# Shaping a minibinder against a leucine-rich repeat protein

Our target is a leucine-rich repeat domain-containing protein from a Flavobacteriales bacterium.

Target sequence: MNQLKEDLRVIIPDLKFREILKDKYGLVFDSNKTIAYQAIREIRELQISNSKISSLEGIEMFSSLELLNCADNLLTNLDVSQNFELEKLNCPNNKLKHLDISNNIKLQVLVCSSNDFKTLNVSCNHNLRSLYCEQHIEIQY

Starting minibinder sequence: MSAEELRRLFRRAVERINRDREELIREGKAEEVTPQEFLREMARNEDEDGVYIVFDGQLFYFTFEDL

Backbone model:
């Protein structure tokens, strides 16, 4: 990001994601499905469960996010690799085939049950102390 | 406690559950929880000195002294 980061627009293509952001957080999107980065840059918590969301594209721009609850959606992918401040991730009851948390070095609590992945690599998550998953998941250290 | 020490204790907790699940259940050290109940407990217990692991809806808690 260069010196023009404050002028950036954030595109959120998923309608259900935009709807809950509007309904719960008062965030207003333009006709191009965009919002000013300044409107979201300081948001630390998102509670967006049970909203029929298929994609969280745009979540990478929530650079101050510490808690993400995206439980009970329709996610097949979840890219939190740019959410460096994330401390709590609640993503159960989706259709994730993998979950990469290698950049989430502050992560303390992970709830990821009822997805489709078979392994979970926690080698970079040295602050992790609370985990909710299935016992058959191969935890990699 | 250092992050490296916590990671080691977390791994030991997982290994202990995988090894001793039936014994832990017989000792009353497992409790049924949903993801929602678990999140509420984690919000209330931020200062707890231990590791919380839920496998297949059964919560196991170990203090750092237990590990």
């Amino acid at each position: 990001m260069n010196q023009l980061k404050e002028d950036l627009r954030v595109i959120i293509p998923d309608l259900k994601f935009r709807e809950i952001l509007k309904d719960k957080y008062g965030l207003v999107f333009d006709s191009n499905k965009t919002i000013a980065y300044q409107a979201i840059r300081e948001i630390r918590e998102l509670q967006i469960s049970n909203s029929k969301i298929s994609s969280l594209e745009g979540i990478e721009m929530f650079s101050s996010l510490e808690l993400l609850n995206c439980a009970d959606n329709l996610l097949t992918n979840l890219d939190v690799s740019q959410n460096f401040e994330l401390e709590k991730l609640n993503c159960p009851n989706n259709k994730l085939k993998h979950l990469d948390i290698s950049n989430n070095i502050k992560l303390q609590v992970l709830v990821c049950s009822s997805n489709d992945f078979k392994t979970l690599n926690v080698s970079c998550n040295h602050n992790l102390r609370s985990l909710y998953c299935e016992q058959h998941i191969e935890i990699q250290y | 406690m250092s992050a490296e020490e916590l990671r080691r204790l977390f791994r030991r907790a997982v290994e202990r559950i995988n090894r001793d699940r039936e014994e832990l259940i017989r000792e009353g050290k497992a409790e049924e929880v949903t993801p929602q109940e678990f999140l509420r407990e984690m919000a209330r217990n931020e200062d707890e000195d231990g590791v919380y692991i839920v496998f297949d809806g059964q919560l196991f808690y170990f203090t750092f002294e237990d590990l």

Every structure and every effect on binding here is a computed estimate, untested by experiment.

## The binder's strand and helices

We begin with P35→M and Y52→D together, and predicted binding worsens sharply. In the starting binder, P35 of helix 2 rests on target Y132, while Y52 of strand 1 lies against target S130 and forms backbone hydrogen bonds with target R129 and L131. The variant cannot be placed reliably on the target, so we have no new contacts to read, and we cannot divide the blame between the replacements. The starting design remains our baseline, the best so far.

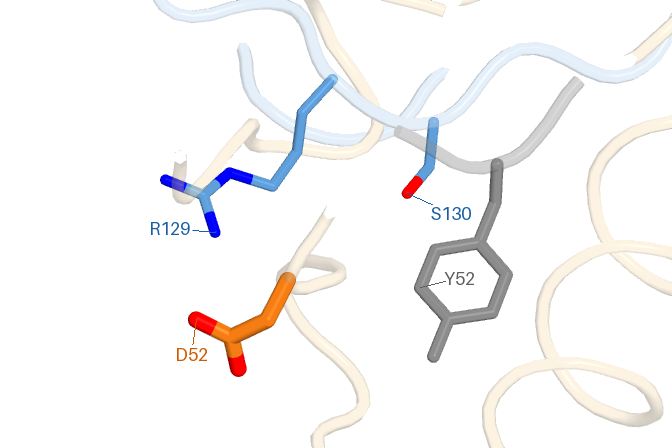
Y52→D near target R129 and S130, with the variant laid onto the earlier pose, the old side chain gray, the new one orange and target residues blue. Only one of the repeated predictions is pictured each time, with dashes for its possible hydrogen bonds; the text goes by what most predictions agree on, which may be fewer bonds.

Once R7→N is introduced into helix 1, the design becomes a weaker binder in the prediction. Both side chains touch target H126, so the contacts alone do not explain the drop. Perhaps the small, polar asparagine offers that ring less surface. We keep arginine.

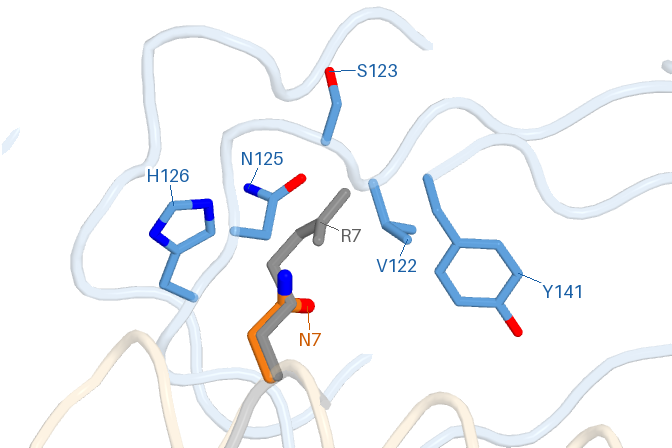
R7→N with target V122, S123, N125, H126 and Y141.

Per the model, F55→M in strand 1 probably lowers affinity. Phenylalanine lies against target C133, Q135 and I139, whereas methionine reaches only Q135. Binder N18 also loses its hydrogen bond to target Q135. New contacts elsewhere, with target R129 and Q135, do not make up the difference. A broad, rigid ring seems to cover this patch better than a flexible chain, and F55 stays.

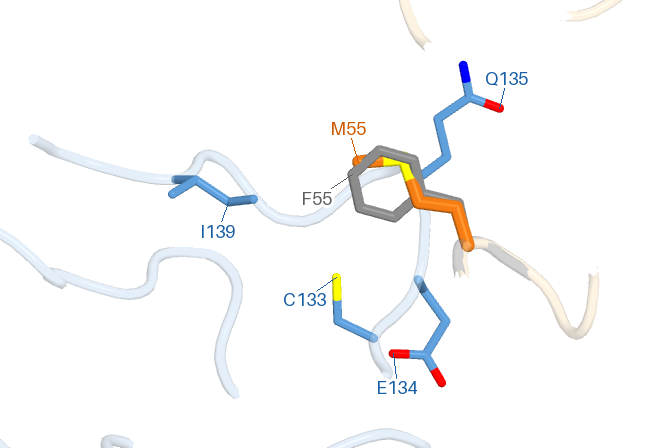
F55→M with target C133, E134, Q135 and I139.

When L39→K enters the baseline, predicted binding is greatly weakened. The helix 2 leucine sits against target N90 and V111, and with lysine there is no trustworthy bound arrangement. A likely reason is that a charged group pays heavily for shedding water beside a nonpolar valine. We discard the replacement.

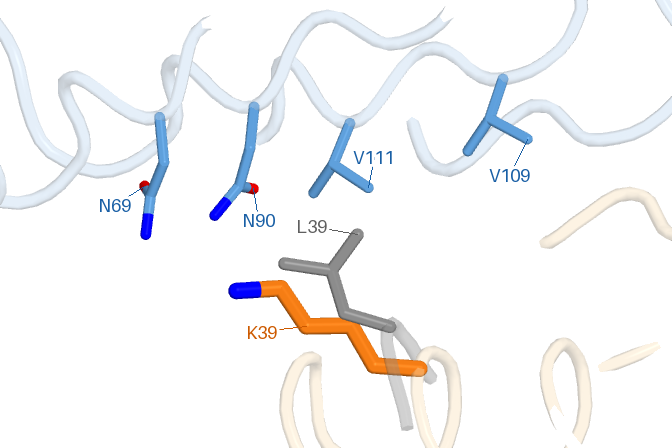
L39→K with target N69, N90, V109 and V111.

## Around target Y132

If we make V54→A in strand 1, binding is expected to improve. Alanine keeps valine's backbone hydrogen bonds to target L131 and C133, along with its contact with target Y132. The gains appear nearby: binder V33 now leans on that tyrosine, and binder D56 on target E134. Trimming the side chain may let the surfaces settle closer around the paired strands. This becomes our baseline.

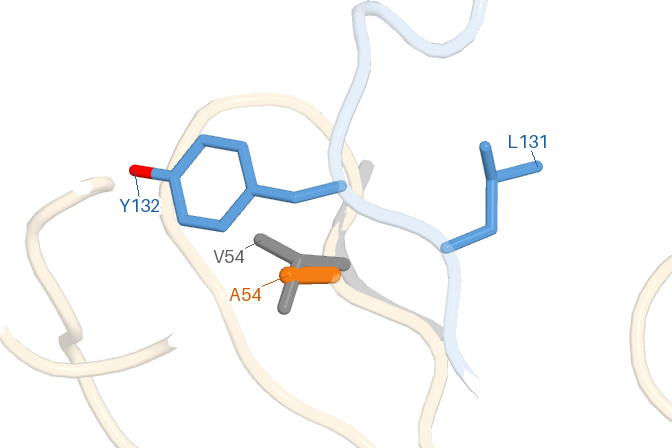
V54→A with target L131 and Y132.

Next it is A54→R whose consequences we follow, and modelled binding worsens drastically. Where alanine supports strand pairing with target L131 and C133, arginine leaves the model without a dependable placement. Its long, charged side chain is plausibly hard to accommodate beside target Y132. We stay with alanine.

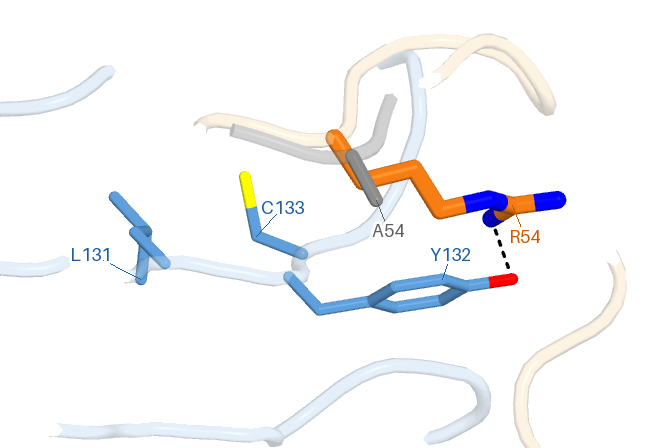
A54→R with target L131, Y132 and C133.

Once T34→Y is introduced, the binder is predicted to hold less tightly. This position, in the loop before helix 2, only grazes target Y132 with either side chain. The added ring finds no substantial contact, though that does not tell us why it does harm. Threonine stays.

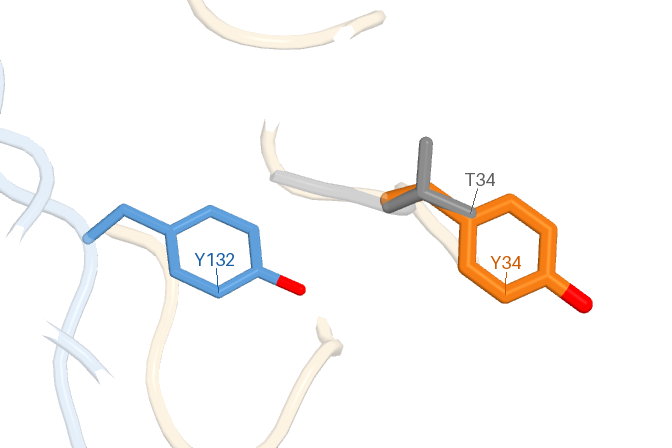
T34→Y with target Y132.

## The surfaces beneath the helices

According to the model, R7→H probably boosts affinity. In the current baseline, this helix 1 arginine touches target S123 and H126 and donates a hydrogen bond to the S123 backbone. Histidine gives up that bond and nestles against target V122 and H126. A compact ring may fit this loop better than either a long arginine or a small asparagine. We carry H7 forward alongside A54.

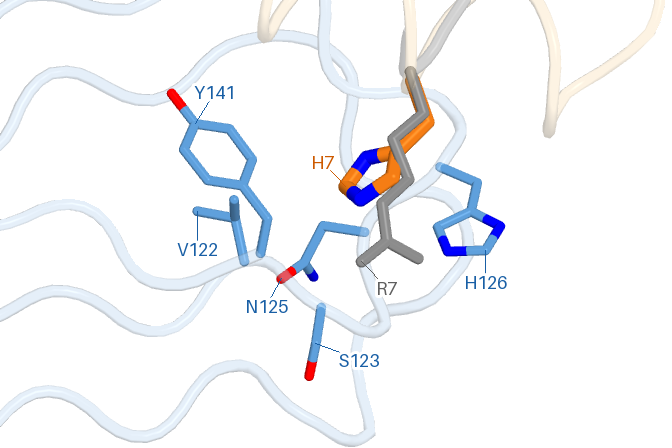
R7→H with target V122, S123, N125, H126 and Y141.

When M42→Q goes into helix 2 of the baseline, computed binding is essentially unchanged. Glutamine is close to methionine in length and meets the same target residues, V109 and S130, so reach may matter more here than polarity. Nearby, binder L39 picks up target V111 while binder P35 lets go of target P92. We retain methionine.

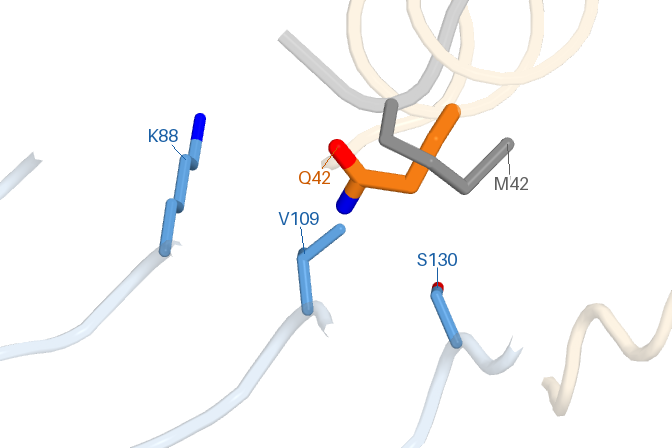
M42→Q with target K88, V109 and S130.

If we make A3→K, predicted binding is more or less untouched. Near the start of helix 1, alanine contacts target H126, and lysine extends to target N127 as well. An extra contact need not bring a benefit, perhaps because holding a flexible side chain still has its own cost. The baseline keeps alanine.

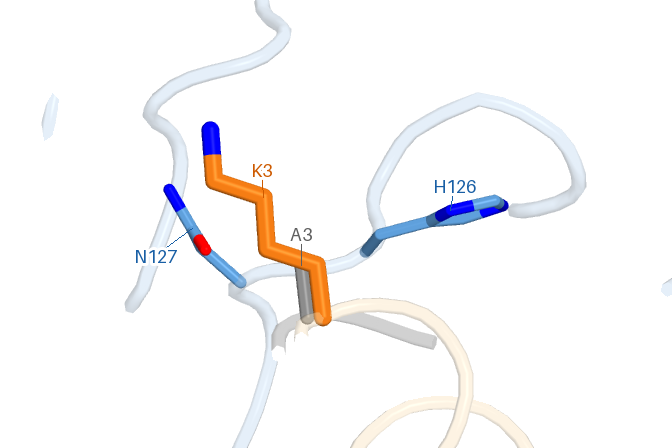
A3→K with target H126 and N127.

Now it is the pair F10→L and A54→F that we examine, and predicted binding falls steeply. In helix 1, F10 spans target L128, R129, L131 and Y141, but leucine retains only L128. On the strand, F54 preserves the backbone pairing and the contact with target Y132. However, binder V33 loses both its hydrogen bond and its packing with that tyrosine, and binder P35 parts from target P92. Lost coverage at one site and crowding at the other could both contribute, and this step cannot separate them. Neither replacement is kept.

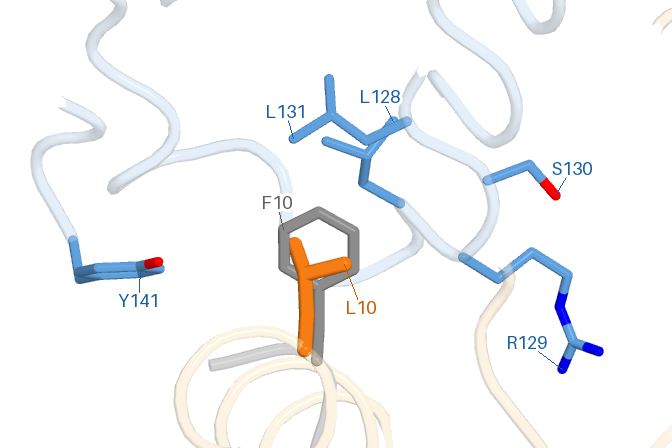
F10→L with target L128, R129, S130, L131 and Y141.

Once F38→V and F64→L are introduced together, the design becomes a far weaker binder in the model. F38 in helix 2 covers target V111, S130, L131 and Y132, while F64, in a binder loop, merely brushes target R129. Neither new side chain holds a lasting contact. The binder shifts, and its V33 and P35 lose their respective holds on target Y132 and P92. Removing the ring at position 38 is the likelier cause, although it is not tested alone. We keep the baseline.

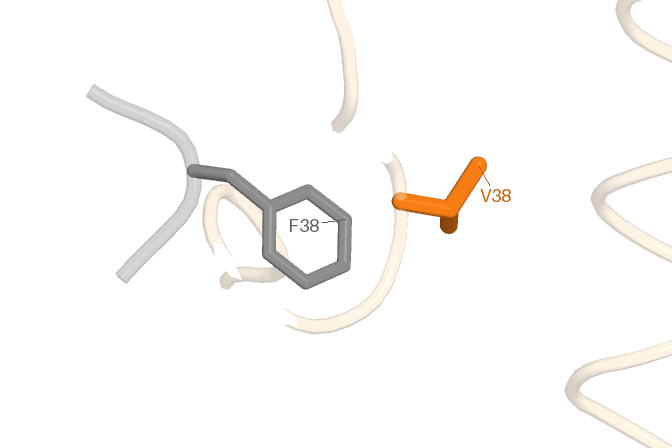
F38→V, with the old binder laid onto the new pose and no target residue near enough to draw.

Per the model, P35→A probably does not alter affinity. Like proline, alanine touches target P92 and Y132. It also makes a backbone hydrogen bond to Y132, and binder H7 gains a contact with target S123. Proline therefore appears dispensable at the start of helix 2, although this does not tell us whether the larger methionine of our first step would fit. With no clear gain, P35 stays.

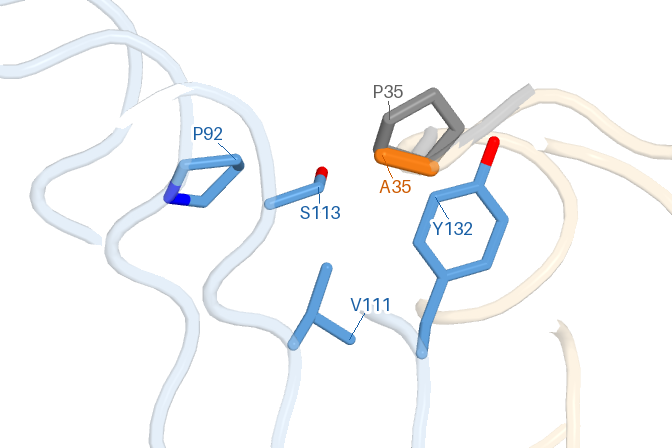
P35→A with target P92, V111, S113 and Y132.

When L39→F and F64→E are brought into the baseline, predicted binding improves. At this stage leucine contacts target N69 and N90. Phenylalanine leaves N69 and spreads across target L67, K88, N90, V109 and V111, a largely nonpolar patch of strands that should suit a flat ring. Binder E64 gives up the old glancing contact with target R129, while binder D47 gains a backbone hydrogen bond to that arginine and binder V51 settles against it. The wider coverage by F39 is an appealing explanation, but either replacement may contribute. Both join the baseline.

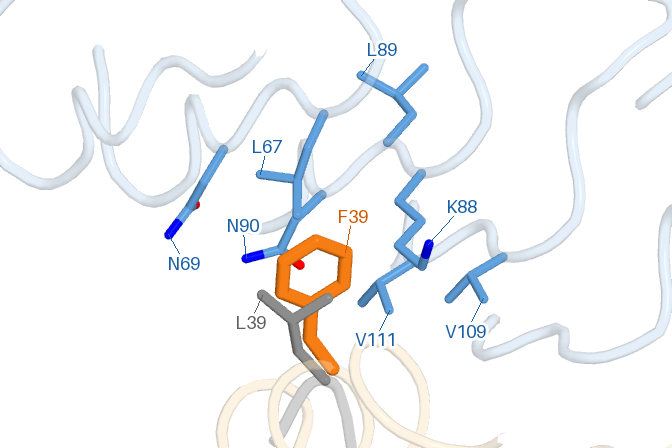
L39→F with target L67, N69, K88, L89, N90, V109 and V111.

If we then make F39→G, binding is expected to suffer. The ring's broad footprint shrinks to a faint touch on target V111, and binder A43 trades its packing against target K88 for a backbone hydrogen bond. This single replacement supports a role for the side chain at position 39, though glycine may also loosen the helix. We keep phenylalanine.

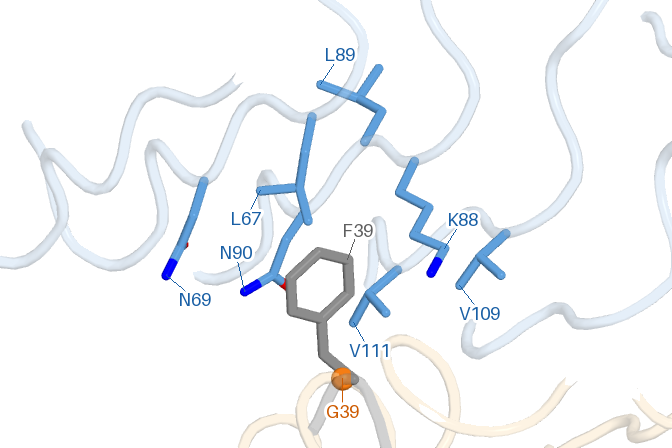
F39→G with target L67, N69, K88, L89, N90, V109 and V111.

## Along helix 1

Here it is A3→L that concerns us, and modelled binding holds steady. Like lysine before it, leucine adds target N127 to the existing contact with target H126, while binder F10 loses touch with target Y141. Neither a charged nor a greasy extension seems to offer much at this position, so alanine remains.

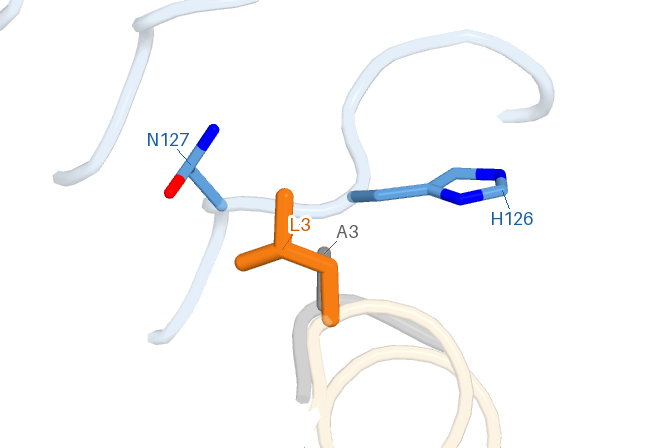
A3→L with target H126 and N127.

Once R11→K is introduced, the binder is predicted to be neither tighter nor weaker. Both side chains lie against target Y141, and both offer a long stem with a positive tip, which may be why they are interchangeable here. We leave arginine in place.

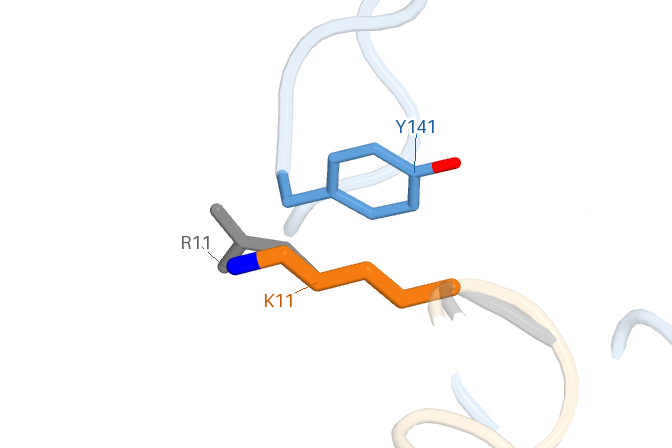
R11→K with target Y141.

## The whole interface

The best design overall carries R7→H, L39→F, V54→A and F64→E. Its interface is modelled with confidence, and its predicted binding is far better than that of the starting design.

Final sequence: MSAEELHRLFRRAVERINRDREELIREGKAEEVTPQEFFREMARNEDEDGVYIAFDGQLFYFTEEDL

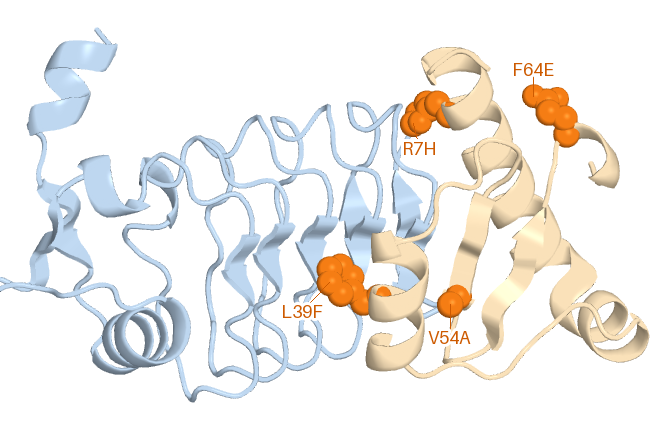
The whole final complex, with the target pale blue, the binder pale orange and the side chains that differ from the start as orange spheres.

So what does this target want from a binder? The predictions favor a strand whose backbone, at binder positions 52, 54 and 56, pairs with target R129, L131 and C133. Position 54 does best small, as alanine, while position 55 prefers phenylalanine to methionine for reaching target C133 and I139.

Around that strand, they favor rings on the binder's helices: F10 over target L128 and L131, F38 against target V111 and Y132, F39 across target L67, V109 and V111, and H7 beside target V122 and H126. The case for F10 and F38 rests on their contacts and on paired replacements. Binder N18 and R21 add hydrogen bonds to target Q135, though neither is varied. Binder positions 3, 11, 35 and 42 accept the single replacements tried without a clear gain.

The predictions argue against lysine or glycine at binder position 39, arginine at 54, asparagine at 7 and tyrosine at 34, and they suggest caution in shrinking the phenylalanines at the heart of the interface. They favor close backbone pairing, with broad rings covering the nonpolar patches around it.